Target, the ribosomal silencing factor RsfS from Tissierellia: MANLQEQIQAITQACQDKKASDIDVLPVGKMTSLTEYFVLASGNSTAQVDAIADAVIEKMEDLGIEPSHRQGQREARWIVLDFGDVIVHIFHREERDYYGLERLWKKDREEDHEED

Starting binder, a nanobody: QVQLVESGGGLVQPGGSLRLSCVDSRSLSRYNPYNWYRQAPGKERELVAALIILDIIKYADSVKGRFTISRDNAKNTVYLQMRDLKPEDTAVYYCNLRRPGSRGEEPWGQGTQVTVSS

Predicted starting complex, target first:
Amino acid sequence: MANLQEQIQAITQACQDKKASDIDVLPVGKMTSLTEYFVLASGNSTAQVDAIADAVIEKMEDLGIEPSHRQGQREARWIVLDFGDVIVHIFHREERDYYGLERLWKKDREEDHEED
Amino acid sequence: QVQLVESGGGLVQPGGSLRLSCVDSRSLSRYNPYNWYRQAPGKERELVAALIILDIIKYADSVKGRFTISRDNAKNTVYLQMRDLKPEDTAVYYCNLRRPGSRGEEPWGQGTQVTVSS
């Protein structure tokens, strides 16, 4: 089975191949015991969001990994793909900022930046 | 239509505690974020606490260390445990669900009133 770094690289490559924007890898293993990483990506249309999700699923299938949970692909506004150690979130760009995920990144940066 | 029902509000003195409940008529999912908002008279509705996907939690700065969000999947209930309550916590509290795949917010419920007064 592909290691976690290989999985993340396959996911981000699939997102890049479909021209996703705002591709971010968020280490969340300290915030929850249920996974190690989120990978976030955005599309400009529901068609692009759906295509990004299909590409991610196909790339991971090539590694022998199927999602244990899939949600939201019919509407293609916020798609969740749970691959176990990595959860992939594919947003229509209008939905990306709703939960303040960017604020989680700012928190991590502030802690790194303000070392005493 | 998902219907979320808030309860547990009341009148308490400063420093007191309350536990709010949000019952989801459908079963809970760890893939569905649940949020607590509040709205004081003459103010905009503000996020208080979020139970984000896979139990990642976010709090407003004004309630950190005093409020705790949690879930009980067997009871289809999300809780907001409020401690060390202050007059500025007085508001109607609402729970709200955002599901992957939904556009926009679910309809707001009636909320539950919390009043902190000496």

The site lies across the target's strands, including F38, H69, Q71, W78, V80 and D82, and extends to loop residues from V28 to T35 and the region around Y99. Numbering runs sequentially along each chain, without an antibody scheme. All structures and outcomes here are computed, and no assay stands behind any of them. Each design mutates the incumbent, the best binder so far, and is compared with it.

## Design 1: position 31

If Y is mutated to F at position 31, in CDR1, predicted binding falls sharply. The tyrosine rests against target H69 and D82 and hydrogen bonds to D82, whereas the variant has no reliable pose. Phenylalanine lacks only the hydroxyl, which suggests that this bond helps anchor the binder.

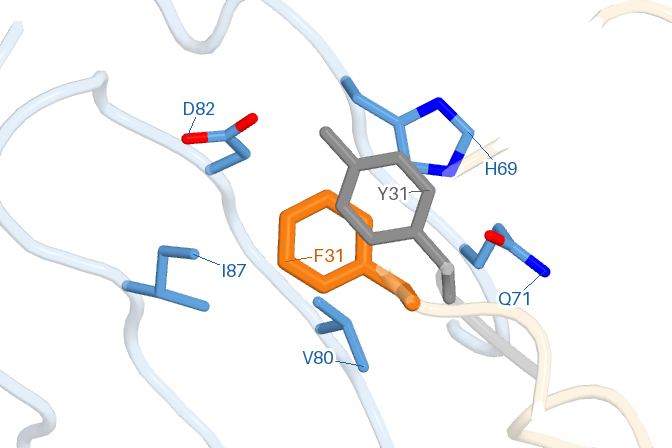
Y to F at position 31 near target H69 and D82, with the old side chain gray, the new one orange and target residues blue. Throughout, dashed lines are the polar contacts of just the one model drawn; only those that persist from model to model count as bonds in the text.

## Design 2: position 31

The variant with Y to D at position 31 is predicted to bind far less strongly. Again no dependable pose emerges. Aspartate removes the ring and would bring a negative charge toward target D82, both plausible liabilities.

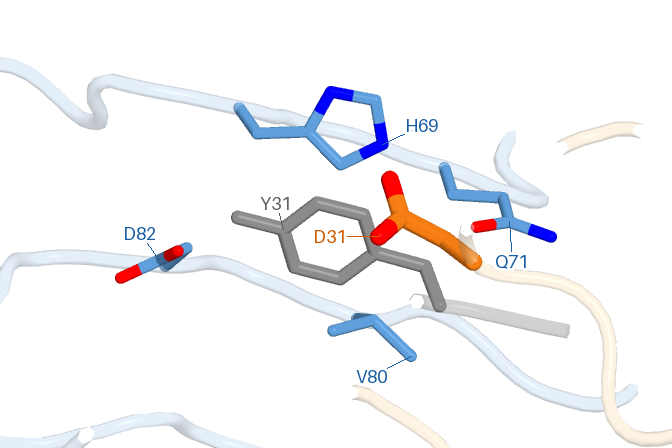
Y to D at position 31, with target H69, V80 and D82.

## Design 3: positions 31 and 101

Set against the incumbent, Y to R at position 31 with G to Y at position 101 gives much weaker predicted binding. The incumbent's G101, in CDR3, hydrogen bonds backbone to backbone with target W78. Arginine could in principle pair with target D82, but the variant cannot be placed with confidence, and the two mutations' effects cannot be separated.

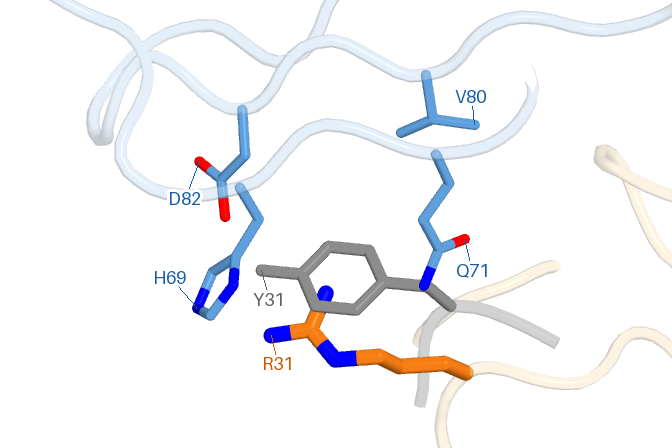
Y to R at position 31, with target H69, Q71 and D82.

## Design 4: position 54

With L to M at position 54, in CDR2, the binder is expected to bind more tightly. Both residues make a backbone hydrogen bond to target T32 and lie against L34, T35 and I87. The unchanged contacts do not explain the gain, though flexible methionine may fit this largely nonpolar patch better. This design becomes the incumbent.

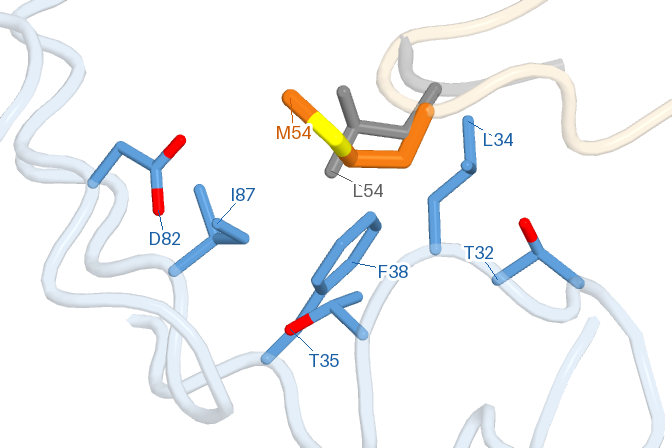
L to M at position 54, with target T32, L34, T35 and I87.

## Design 5: position 99

If R is mutated to K at position 99, in CDR3, predicted binding stays about level. Arginine only grazes target W78, and lysine brushes Q71 and W78. A peripheral swap that conserves charge seems to matter little, and R99 stays.

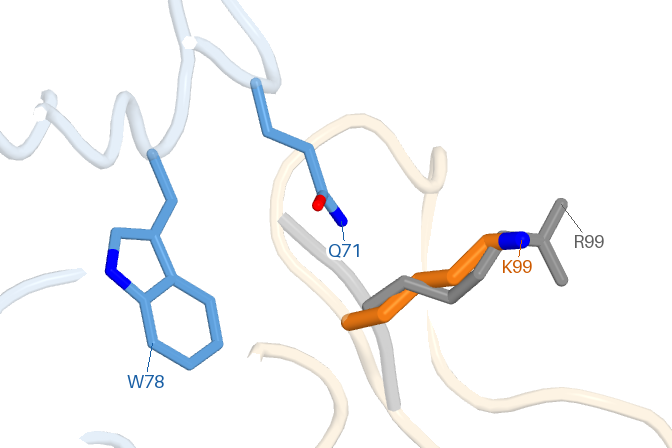
R to K at position 99, with target Q71 and W78.

## Design 6: positions 31 and 35

The variant with Y to R at position 31 and N to S at position 35 is predicted to bind far less strongly. It has no trustworthy pose. The binder's N35 only skims target Y99, so losing the tyrosine's bond to target D82 is the likelier cause, although neither mutation is tested alone.

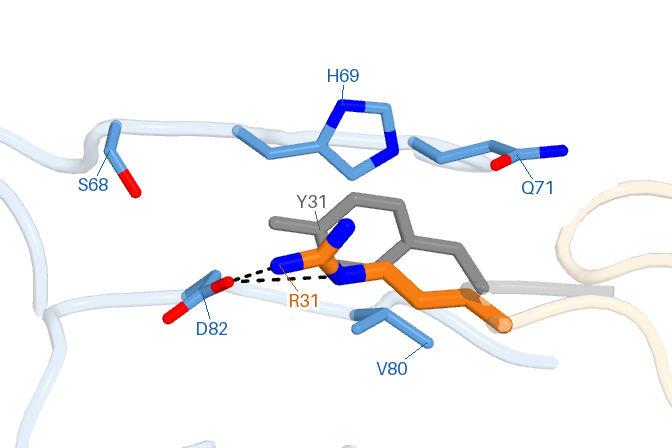
Y to R at position 31, with target H69, V80 and D82.

## Design 7: positions 52 and 53

Compared with the incumbent, I to L at position 52 with I to V at position 53 gives tighter predicted binding. Position 52 in CDR2 remains marginal, trading light contact with target Y99 and L101 for L101 and L104. The smaller V53 keeps target W78 and H89 and adds F38, perhaps seating the loop more snugly among these rings. The credit belongs to the pair, and both are carried forward.

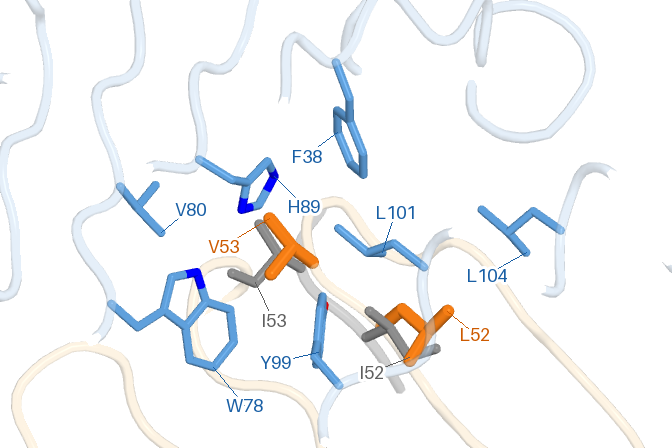
I to L at position 52 and I to V at position 53, with target F38, W78, H89 and L101.

## Design 8: position 100

With P to G at position 100, the binder is expected to bind less tightly. This CDR3 proline sits against target Q71, W78 and V80, with a backbone hydrogen bond to Q71. Glycine retains none of this and merely brushes target Y99, while binder E105 loses contact with target Y98. The proline ring probably supplies both packing and a fixed loop shape.

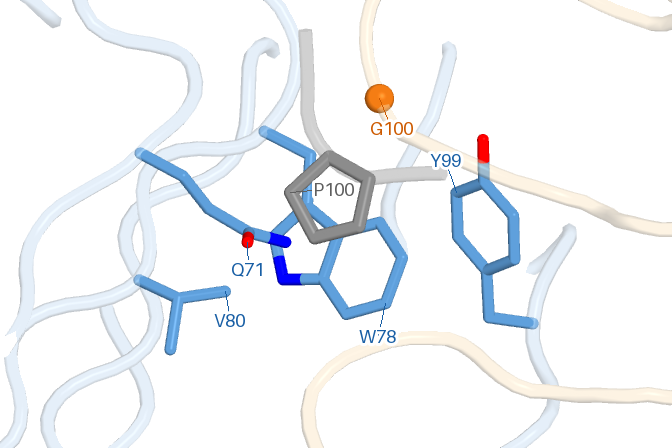
P to G at position 100, with target Q71, W78, V80 and Y99.

## Design 9: position 98

If R is mutated to S at position 98, in CDR3, predicted binding goes down. Arginine leans on target Y98, and serine contacts Y99 instead. Binder R103 picks up target E95 and Y98, but P100 loses its bond to target Q71 and its contact with V80, and binder E105 leaves Y98. The long arginine may help hold CDR3 in position.

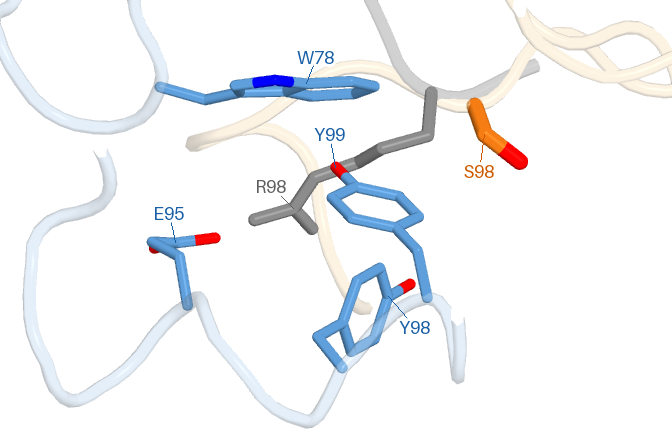
R to S at position 98, with target E95, Y98 and Y99.

## Design 10: position 33

The variant with P to I at position 33, in CDR1, is predicted to bind more strongly. Isoleucine keeps proline's contact with target W78 and also reaches L101, while binder Y31 gains target V80. The added hydrophobic packing apparently outweighs a lost hydrogen bond between binder N32 and target Q71. This design is the new incumbent.

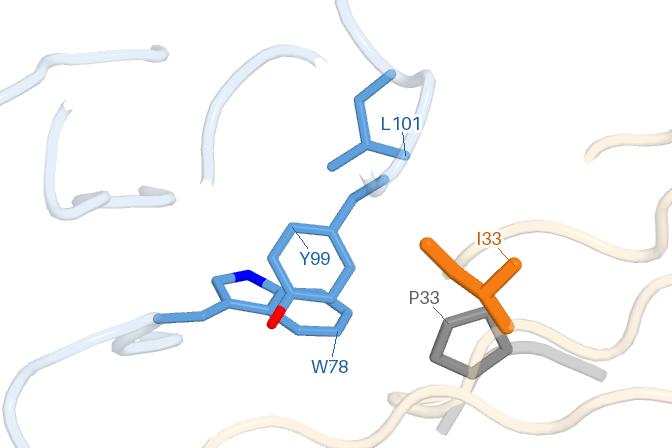
P to I at position 33, with target W78, Y99 and L101.

## Design 11: positions 31 and 101

Relative to the incumbent, Y to F at position 31 with G to A at position 101 gives much weaker predicted binding. F31 still lies against target H69, V80 and D82 but cannot hydrogen bond to D82. A101 loses the backbone bond to target W78 and only grazes G72 and E75. The pose shifts, parting binder R30 from target L34 and breaking the bond from P100 to target Q71. Either mutation could contribute.

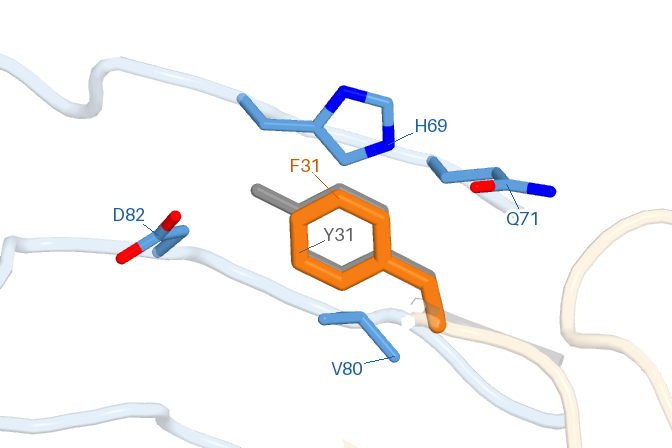
Y to F at position 31, with target H69, V80 and D82.

## Design 12: positions 52 and 101

With L to W at position 52 and G to W at position 101, the binder is expected to bind far less tightly. W52 adds target F38 and H89 to leucine's contact with L101. W101 rests on target Q71, but the backbone bonds from position 101 to target W78 and from P100 to Q71 disappear. Extra contact evidently does not compensate, though the blame cannot be divided.

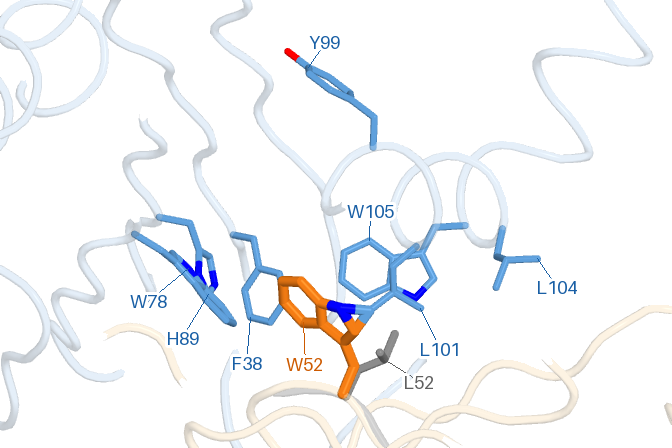
L to W at position 52, with target F38, H89 and L101.

## Design 13: position 56

If I is mutated to W at position 56, in CDR2, predicted binding drops. Isoleucine nestles among target V28, M31, T32 and F38. Tryptophan keeps all but T32, and binder R30 loses target L34. This hydrophobic patch seems better suited to a compact side chain than to a broad ring.

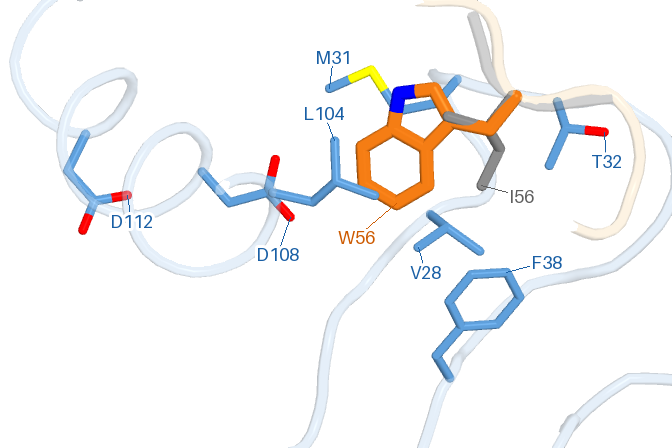
I to W at position 56, with target V28, M31, T32 and F38.

## Design 14: position 31

The variant with Y to H at position 31 is predicted to bind less strongly. Histidine preserves the contacts with target H69 and D82, including the hydrogen bond, but misses V80, and binder R30 loses target L34. The decline is milder than with phenylalanine or aspartate, consistent with a need for both a ring and a hydrogen bond donor.

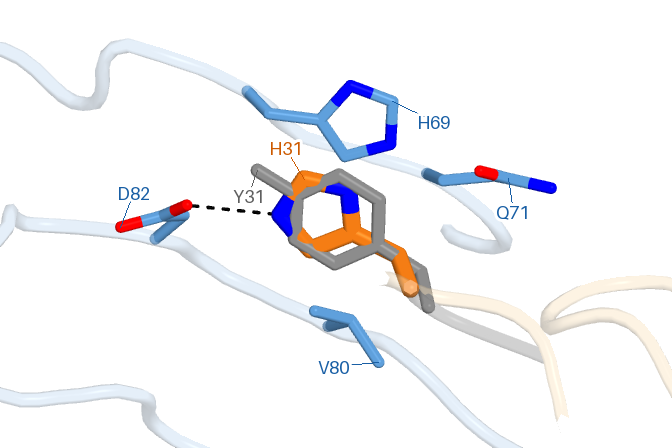
Y to H at position 31, with target H69, V80 and D82.

## Design 15: position 100

Against the incumbent, P to V at position 100 gives much weaker predicted binding. No credible pose replaces proline's fit against target Q71, W78 and V80. Valine is nonpolar and similar in size, so, as with glycine, the missing backbone constraint may be what matters.

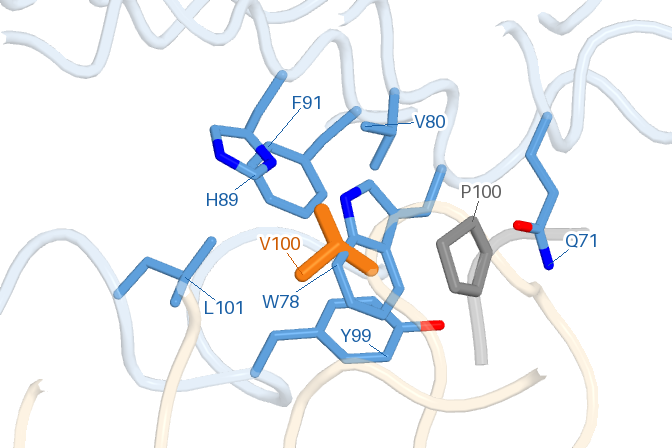
P to V at position 100, laid onto the earlier design's pose, with target Q71, W78 and V80.

## Design 16: position 101

With G to L at position 101, the binder is expected to bind far less tightly. Leucine makes only glancing contact with target Q71, G72 and E75, and the backbone bonds to W78 and, from P100, to Q71 both vanish. Alanine and tryptophan show the same losses, and this lone mutation suggests that a side chain here keeps the backbones from pairing.

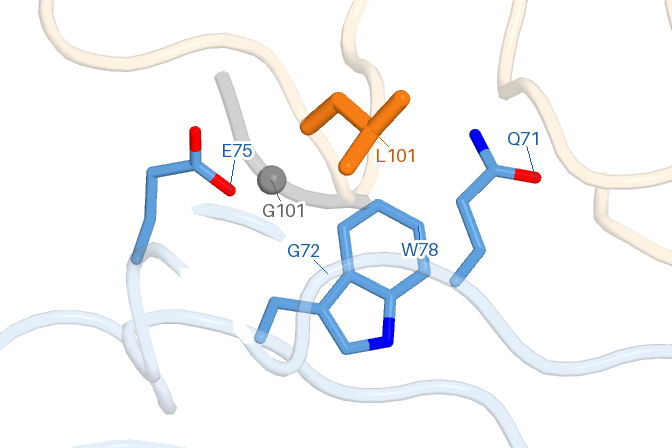
G to L at position 101, with target Q71, G72, E75 and W78.

## Design 17: position 105

If E is mutated to D at position 105, in CDR3, predicted binding is essentially unchanged. Glutamate has no stable target contact, whereas aspartate hydrogen bonds to target Y98 and binder R30 loses target L34. These changes may cancel or may both be minor, and E105 stays.

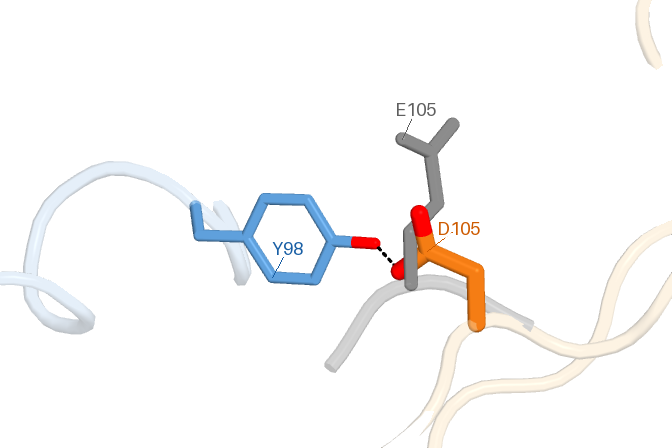
E to D at position 105, with target Y98.

The best binder overall is design 10: QVQLVESGGGLVQPGGSLRLSCVDSRSLSRYNIYNWYRQAPGKERELVAALLVMDIIKYADSVKGRFTISRDNAKNTVYLQMRDLKPEDTAVYYCNLRRPGSRGEEPWGQGTQVTVSS

It carries P to I at position 33, I to L at position 52, I to V at position 53 and L to M at position 54. Its modelled interface is confident, and it is predicted to bind far more tightly than the starting nanobody.

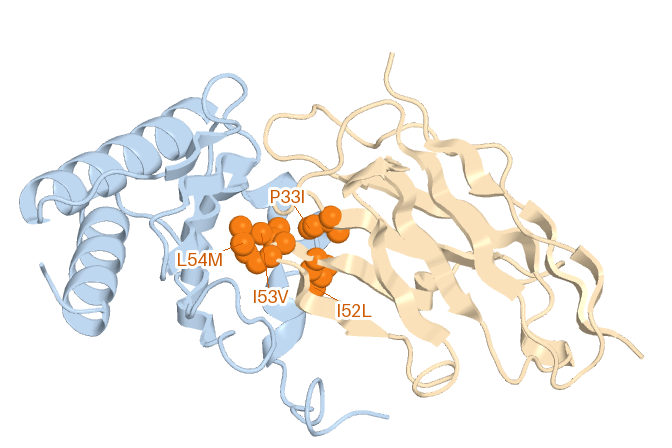
The final complex, with the target pale blue, the binder pale orange and side chains that differ from the start as orange spheres.

The predictions favor keeping Y31, whose ring and hydroxyl engage target H69, V80 and D82, and P100 with G101, which bond through their backbones to target Q71 and W78. R98 appears to support that loop. They also favor moderately sized hydrophobic side chains: I33 against target W78 and L101, L52 with V53 across L101, F38, W78 and H89, M54 beside L34 and I87, and I56 among V28, M31 and F38. Binder positions 99 and 105 tolerate the conservative swaps tried. The changes to avoid, on these predictions, are replacing Y31 or P100, shortening R98 to serine, placing tryptophan at 56 and adding a side chain at 101.